The starting design is a nanobody that rests all three CDR loops against its target, a DUF1214 domain-containing protein from Pseudomonadota. Every structure here is predicted, and every binding outcome is inferred from those predictions, not measured.

Target sequence: MGALGGEELRPHLASITSRASIHSPEGHRHPLRRGRHPHAGEYKLKVNDVPVGGFWSISVYNADGYFEPNDLNAYSLNNVTAKKDKDCSIEVQFGGCTENSVNCLPIVQGWNYMVRLYRPHKETLDGAWKFPAAMLAK

Starting nanobody: EVQLVESGGGLVQPGGSLRLSCAASGYTFGIYYMGWYRQAPGKGREFVAAIFNNIILGYADSVKGRFTISRDNSKNTVYLQMNSLRAEDTAVYYCAAEDHSRIGGDYWGQGTQVTVSS

Here is the predicted structure of the unmutated complex.
Amino acid sequence: MGALGGEELRPHLASITSRASIHSPEGHRHPLRRGRHPHAGEYKLKVNDVPVGGFWSISVYNADGYFEPNDLNAYSLNNVTAKKDKDCSIEVQFGGCTENSVNCLPIVQGWNYMVRLYRPHKETLDGAWKFPAAMLAK
Amino acid sequence: EVQLVESGGGLVQPGGSLRLSCAASGYTFGIYYMGWYRQAPGKGREFVAAIFNNIILGYADSVKGRFTISRDNSKNTVYLQMNSLRAEDTAVYYCAAEDHSRIGGDYWGQGTQVTVSS
Repeated sequence: MGALGGEELRPHLASITSRASIHSPEGHRHPLRRGRHPHAGEYKLKVNDVPVGGFWSISVYNADGYFEPNDLNAYSLNNVTAKKDKDCSIEVQFGGCTENSVNCLPIVQGWNYMVRLYRPHKETLDGAWKFPAAMLAK
Repeated sequence: EVQLVESGGGLVQPGGSLRLSCAASGYTFGIYYMGWYRQAPGKGREFVAAIFNNIILGYADSVKGRFTISRDNSKNTVYLQMNSLRAEDTAVYYCAAEDHSRIGGDYWGQGTQVTVSS
């Protein structure tokens, strides 16, 4: 099991943008062939009360760090447009998306995602609060 | 490759107005974030205003109420309407964009000079 990637924050831009890079919570098991090639599947994260003065977004990338074209034309979502649950939390699904899926971003082998925080509060910058990791659901 | 083209800078009297423009080209999926920054002589580059698609992210406190950011979605062009200009607004103004279609897709224009003579 490997925790992949990390968060990249830009303090100079913290009032408007803050970039975080979160690797796939990849079930890559063996160092025999190490890489960022998580298995196909469905991953989920659920988040509430993100400490930002602005908003946040999630974008999904292929292994080379680019958007991968898909039939749903779905690459990013944010807390302004995402559907909220009754408790105001937002659940995001990665992979297994259909046209009827809610808050779902398609993935490909080797995928990763980036969380961007706009106007982040201090606890995101000092690490006291961390954006939840995506976890394999299927 | 994304390119940013700025225009609209110039010399203006205090209390005057200018409108800056920045057009993005060379993108594949569209540009989500566009913003304005400025750098006065002897100072670091500072944030002025930004917009994400149709959502205004905010303004620097020093320009609130005087500057307005807006965007023409059909042209991926962002504007900065600068009213009630003051001497302290003198700076090189830079357009910035994040091409969210790739990691590390931060782009800057070459800058346009705004001079407010007192």

Residues are numbered sequentially along each chain, not by an antibody scheme. In CDR1, F29 lies against target F67, P69 and Y75, and Y33 against target Y118. CDR2 covers target F55, V80 and Y118. In CDR3, E98 forms a salt bridge with target R116, while the backbone of H100, S101 and I103 hydrogen-bonds to target Y61, F67 and G65, respectively. Each new design is built on, and compared with, the best so far, called the working design.

What do E98K and D106E do in CDR3? E98 pairs with target R116, while D106 has no stable partner. Computed binding goes down, and the nanobody cannot be placed reliably on the target. Putting a positive charge near an arginine is a plausible cause, though the substitutions are not tested separately.

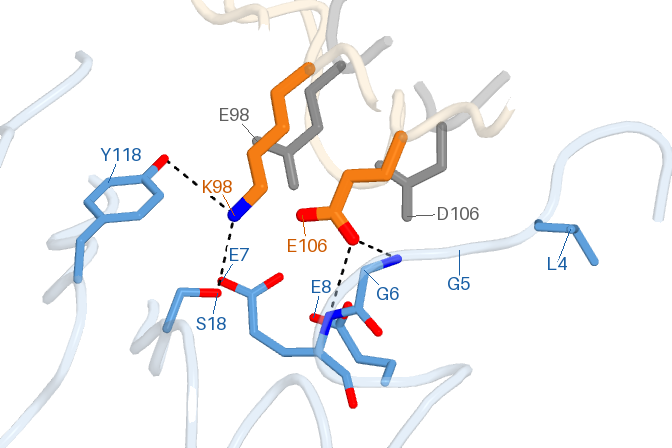
E98K and D106E are shown with old side chains in gray, new ones in orange and target residues, including E7, E8 and Y118, in blue. Dashes in these pictures mark polar contacts in a single prediction; a bond that most other predictions lack is treated as absent in the text.

Can Y33L and H100V stand in for two rings? Y33 touches target Y118, and H100 hydrogen-bonds to that tyrosine while leaning on target R116. Computed binding stays about level, so neither is kept. L33 meets target L13, and V100 retains the backbone bond to target Y61 and touches F67 and R116. New nonpolar contacts may offset those lost.

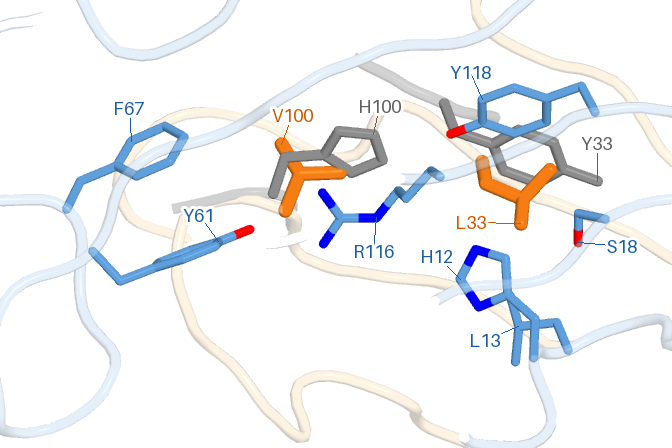
Y33L and H100V appear with target L13, Y61, F67, R116 and Y118.

What follows from G30S and F52Y? G30 in CDR1 makes no lasting contact, and F52 in CDR2 sits against target F55 and Y118. Computed binding goes up, and both enter the working design. S30 still has no steady partner, and Y52 stays on target F55. Elsewhere, E98 gains target L13 and F29 leaves target F67. Tyrosine's hydroxyl may suit the polar edge of this aromatic patch, but neither substitution can be credited alone.

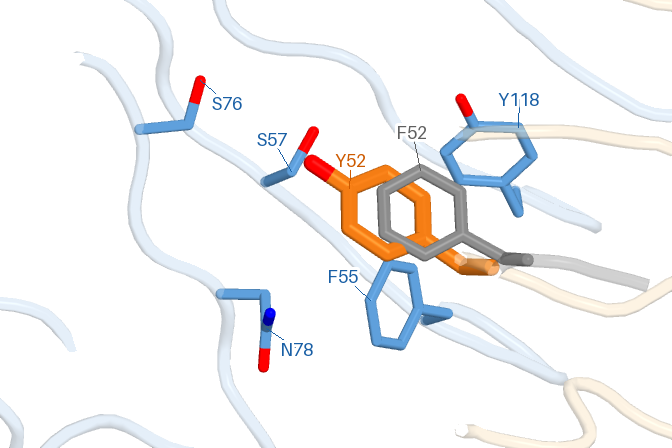
F52Y is shown with target F55, S57, S76, N78 and Y118.

How does CDR3 respond to E98S and D106W? E98 now hydrogen-bonds to target H12 and Y118, and D106 to the backbone of target L13. Computed binding goes down sharply. S98 keeps a bond to target Y118 and W106 settles against the same ring, but their contacts with target H12 and L13 vanish. The nanobody shifts, pulling Y32 off target F67 and I55 off V80. The acidic pair probably helps hold its orientation.

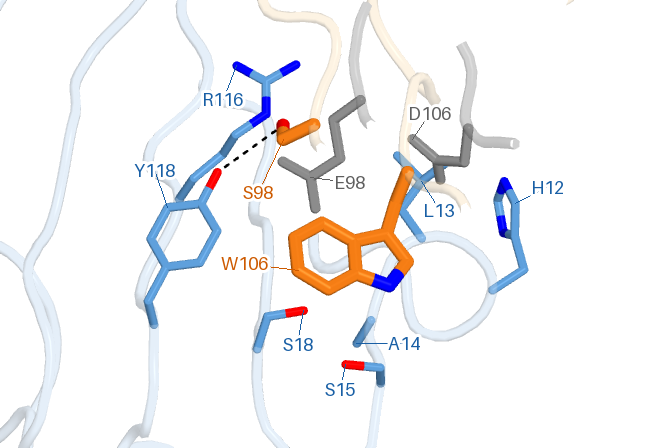
E98S and D106W are drawn with target H12, L13, R116 and Y118.

What if CDR3 takes S101Q and R102P? S101 lies on target F67, bonded backbone to backbone, and R102 rests on target Y66. Down goes computed binding. Q101 touches both target rings, but the bond between backbones is lost, and P102 only grazes target G65. H100 also trades its bond to target Y118 for one to R116. Proline's restricted geometry may distort this stretch of loop.

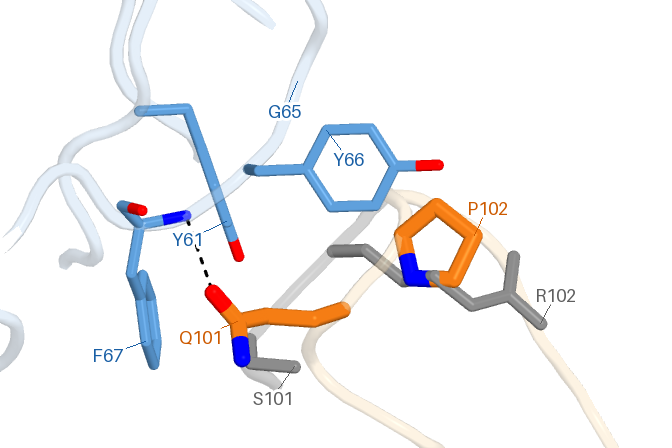
S101Q and R102P appear beside target Y61, G65, Y66 and F67.

And if S101Q comes with Y33D? Y33 contacts target Y118, and S101 pairs with target F67. Computed binding hardly moves, and the working design stands. Q101 preserves the backbone pairing. In a shifted pose, D33 hydrogen-bonds to target Y118 while E98 and H100 stop doing so, perhaps an even trade. This casts suspicion on the previous design's proline without proving it responsible.

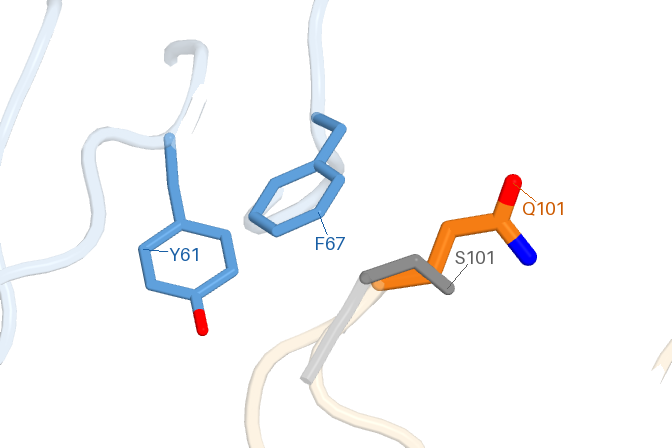
S101Q is shown with target Y61 and F67.

What comes of Y59M and S101R? Y59 in CDR2 just brushes target R119, while S101 lies along target F67. The result is a large drop in computed binding. M59 finds no regular partner, and R101 keeps the serine's interactions. The contacts do not explain a loss this size.

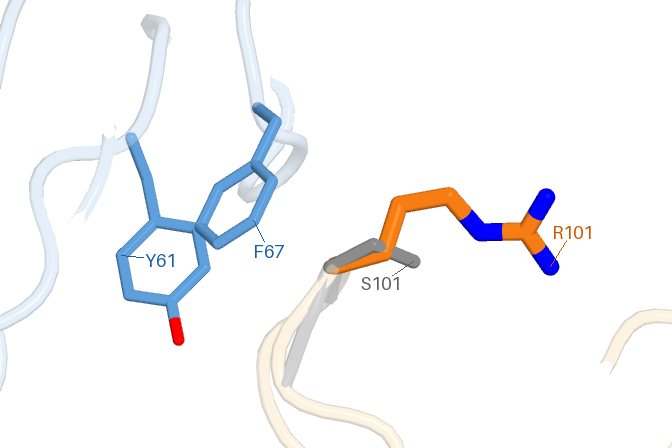
S101R is drawn beside target Y61 and F67.

How do H100F and I103N fare? H100 bonds to target Y61 and Y118. I103 nestles among target I22, Y61, G65 and M114, with a backbone bond to G65. Computed binding is essentially unchanged, and neither is adopted. F100 lacks the bond to target Y118 but still leans on R116, N103 keeps isoleucine's neighbors, and their backbone bonds survive. These positions may depend more on the main chain than on side-chain polarity.

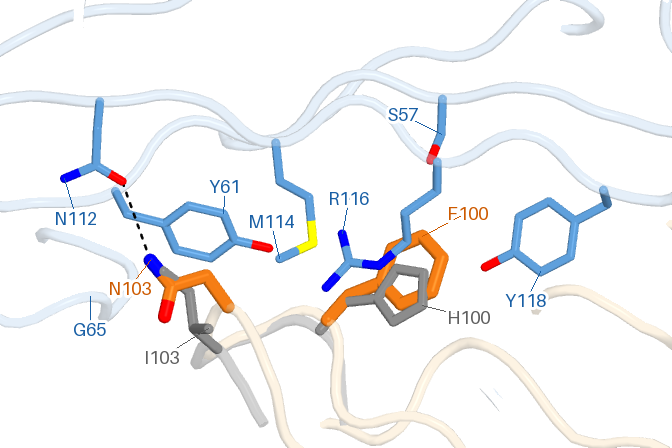
H100F and I103N appear with target Y61, G65, M114, R116 and Y118.

What happens when G35D and G58F add side chains to CDR1 and CDR2? Neither glycine has a steady target contact. Computed binding goes up, and both substitutions are carried forward. D35 forms a salt bridge with target R10, and F58 lies against target G54 and F55. The pose adjusts, with I56 taking over target F55 and V80 from binder L57 and I55. Charge pairing, aromatic packing or both could account for the gain.

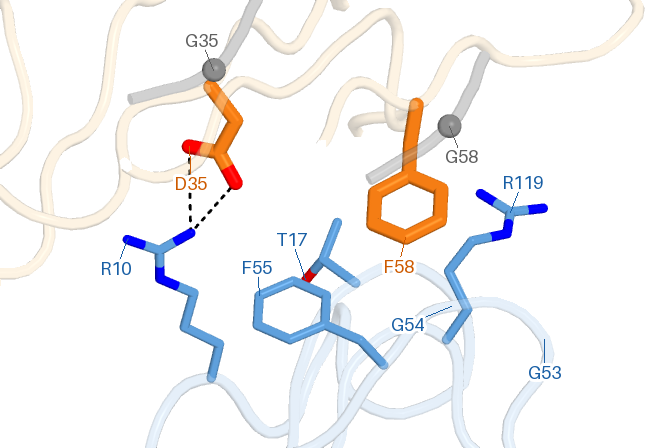
G35D and G58F are shown with target R10, G54, F55 and R119.

Where do I56R and F58W take CDR2? I56 touches target F55 and V80, and F58 touches target G54 and F55. They send computed binding down steeply. R56 holds only target V80, W58 meets target F55 and R119, and the altered pose takes Y33 off target F55. A charge on this nonpolar patch, or a larger ring beside it, may fit poorly.

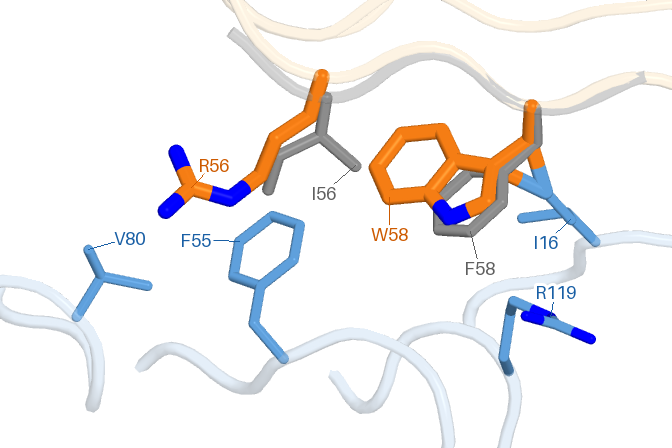
I56R and F58W appear with target F55, V80 and R119, with the old binder laid onto the new pose.

What about A96N and E98Y at the base of CDR3? A96 skims target R10, while E98 now forms a salt bridge with it and hydrogen-bonds to target S18 and Y118. Computed binding falls a long way. N96 has no stable contact, and Y98 rests on target R116 instead. The nanobody moves, and H100 loses its bond to target Y118. Losing glutamate's polar network is a likely reason, consistent with the earlier designs that replace it.

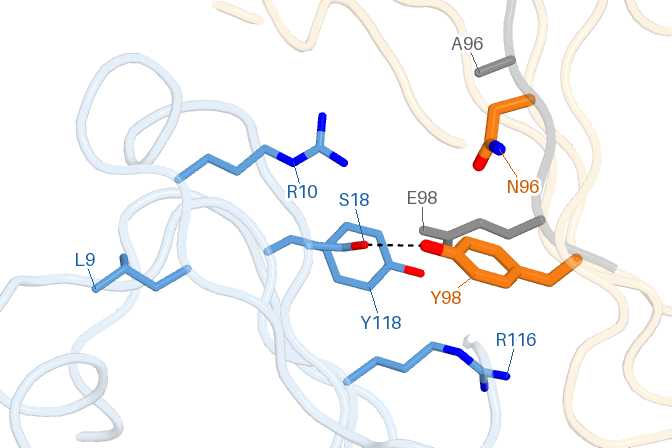
A96N and E98Y are drawn with target R10, S18, R116 and Y118.

What is the effect of the larger side chains in Y52W and S101Y? Y52 sits on target F55, and S101 on target F67. Computed binding goes far down. Yet both contacts persist, Y101 keeps the backbone bond and adds target Y66, and D106 gains a salt bridge with target R10. The added bulk may cause strain, but the contacts themselves offer no explanation.

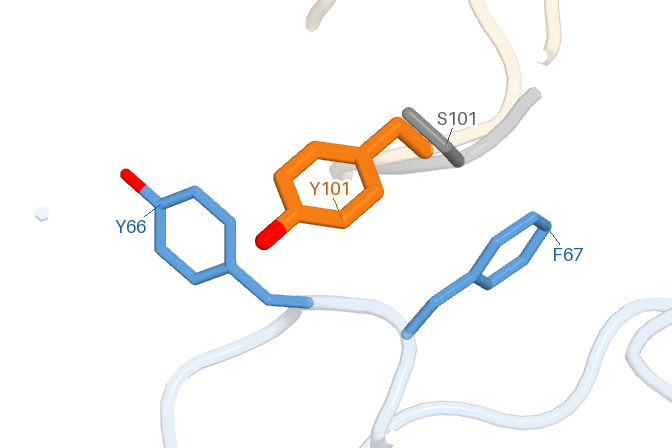
S101Y is shown with target Y66 and F67.

How do Y33K and I103P play out? Y33 touches target F55 and Y118. I103 contacts target I22, Y61 and M114 and bonds to the backbone of G65. Computed binding goes up, making this the working design. K33 lies against target Y118. P103, which has no backbone NH to donate, gives up the bond and rests on target G65 and Y66. The pose shifts, returning I55 to target V80 and L57 to target F55. Proline may stiffen the loop in a useful shape, though lysine could contribute as well.

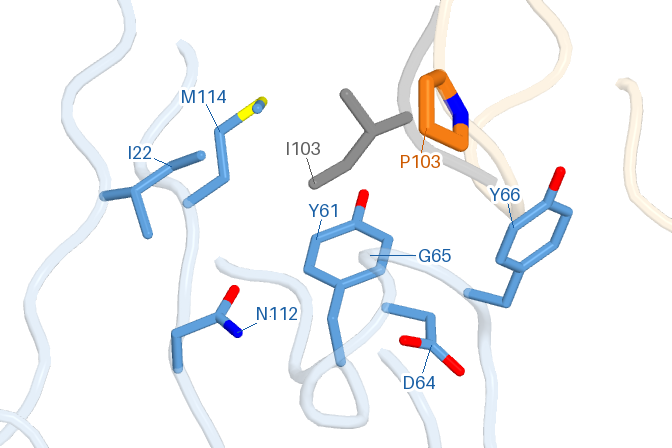
I103P appears with target I22, Y61, G65, Y66 and M114.

What if P103I restores the isoleucine, alongside S101Q? P103 touches target G65 and Y66, and S101 pairs with target F67. Computed binding drops heavily. I103 regains its backbone bond to target G65, and Q101 keeps the pairing, but I56 again displaces I55 and L57 at the interface. This suggests that the pose associated with proline matters more than the recovered hydrogen bond, although glutamine may share the blame.

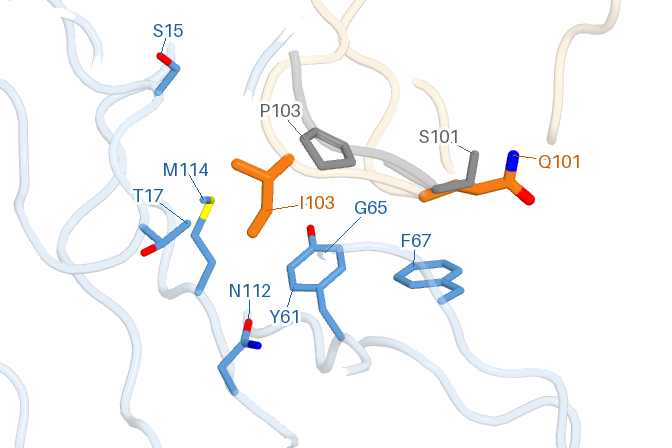
P103I and S101Q are shown with target Y61, G65, F67 and M114, with the old binder laid onto the new pose.

What do K33D and S101Q produce together? K33 rests on target Y118, and S101 on target F67. Computed binding goes down by a wide margin. Q101 retains serine's contacts, and D33 hydrogen-bonds to target Y118 as E98 lets go of it. The pose changes, lifting I55 and L57 off the target. D33 and Q101 make little difference in an earlier background, so their cost here may lie in disturbing the newer arrangement.

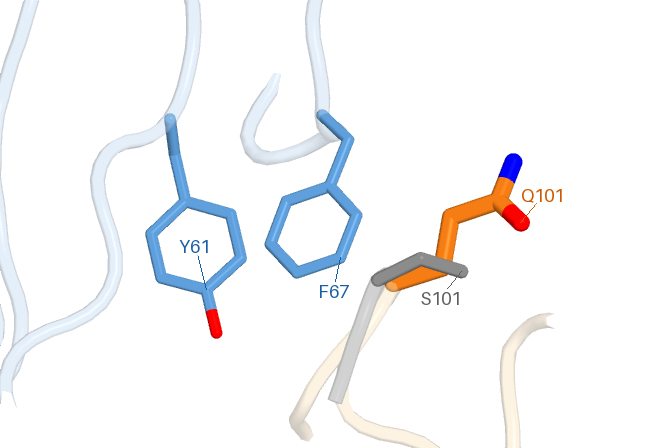
S101Q appears next to target Y61 and F67.

The best design overall carries G30S, Y33K, G35D, F52Y, G58F and I103P. Its computed binding is far above that of the starting design, and its interface is predicted with confidence.

Final nanobody: EVQLVESGGGLVQPGGSLRLSCAASGYTFSIYKMDWYRQAPGKGREFVAAIYNNIILFYADSVKGRFTISRDNSKNTVYLQMNSLRAEDTAVYYCAAEDHSRPGGDYWGQGTQVTVSS

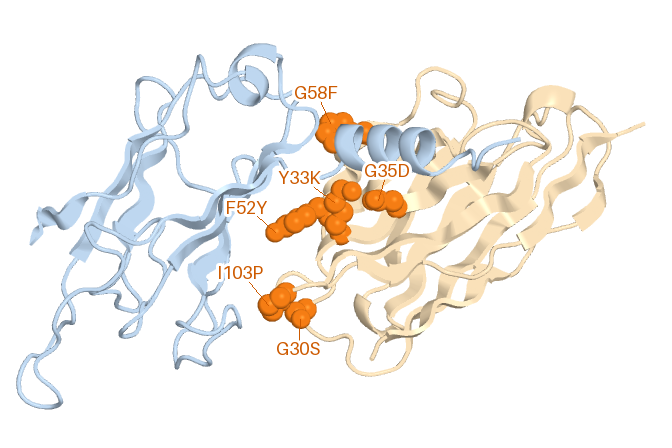
The whole final complex shows the target in pale blue and the binder in pale orange, with side chains that differ from the start as orange spheres.

Against this target, the predictions favor a CDR3 that runs along target Y61 and G65 to F67, with backbone bonds from binder positions 100 and 101. They favor a small serine at 101, R102 against target Y66, and proline at 103 together with lysine at 33. Position 100 appears more forgiving, accepting valine or phenylalanine in the pairs tried. Glutamate is preferred at 98, where it hydrogen-bonds to target Y118.

For the patch formed by target F55, V80 and Y118, the predictions favor aromatic and aliphatic side chains in CDR2: I55, L57, F58 and Y52, which also hydrogen-bonds to target S76 in the final model. Binder S30 and Y32 lie against target F67. D35 is favored in combination with F58, although its salt bridge is not among the final contacts.

Computed binding is lower in designs that replace E98, put tryptophan at 52 or 58, arginine at 56, arginine or tyrosine at 101, or proline at 102. These are the choices to avoid, bearing in mind that each is tested only alongside another substitution.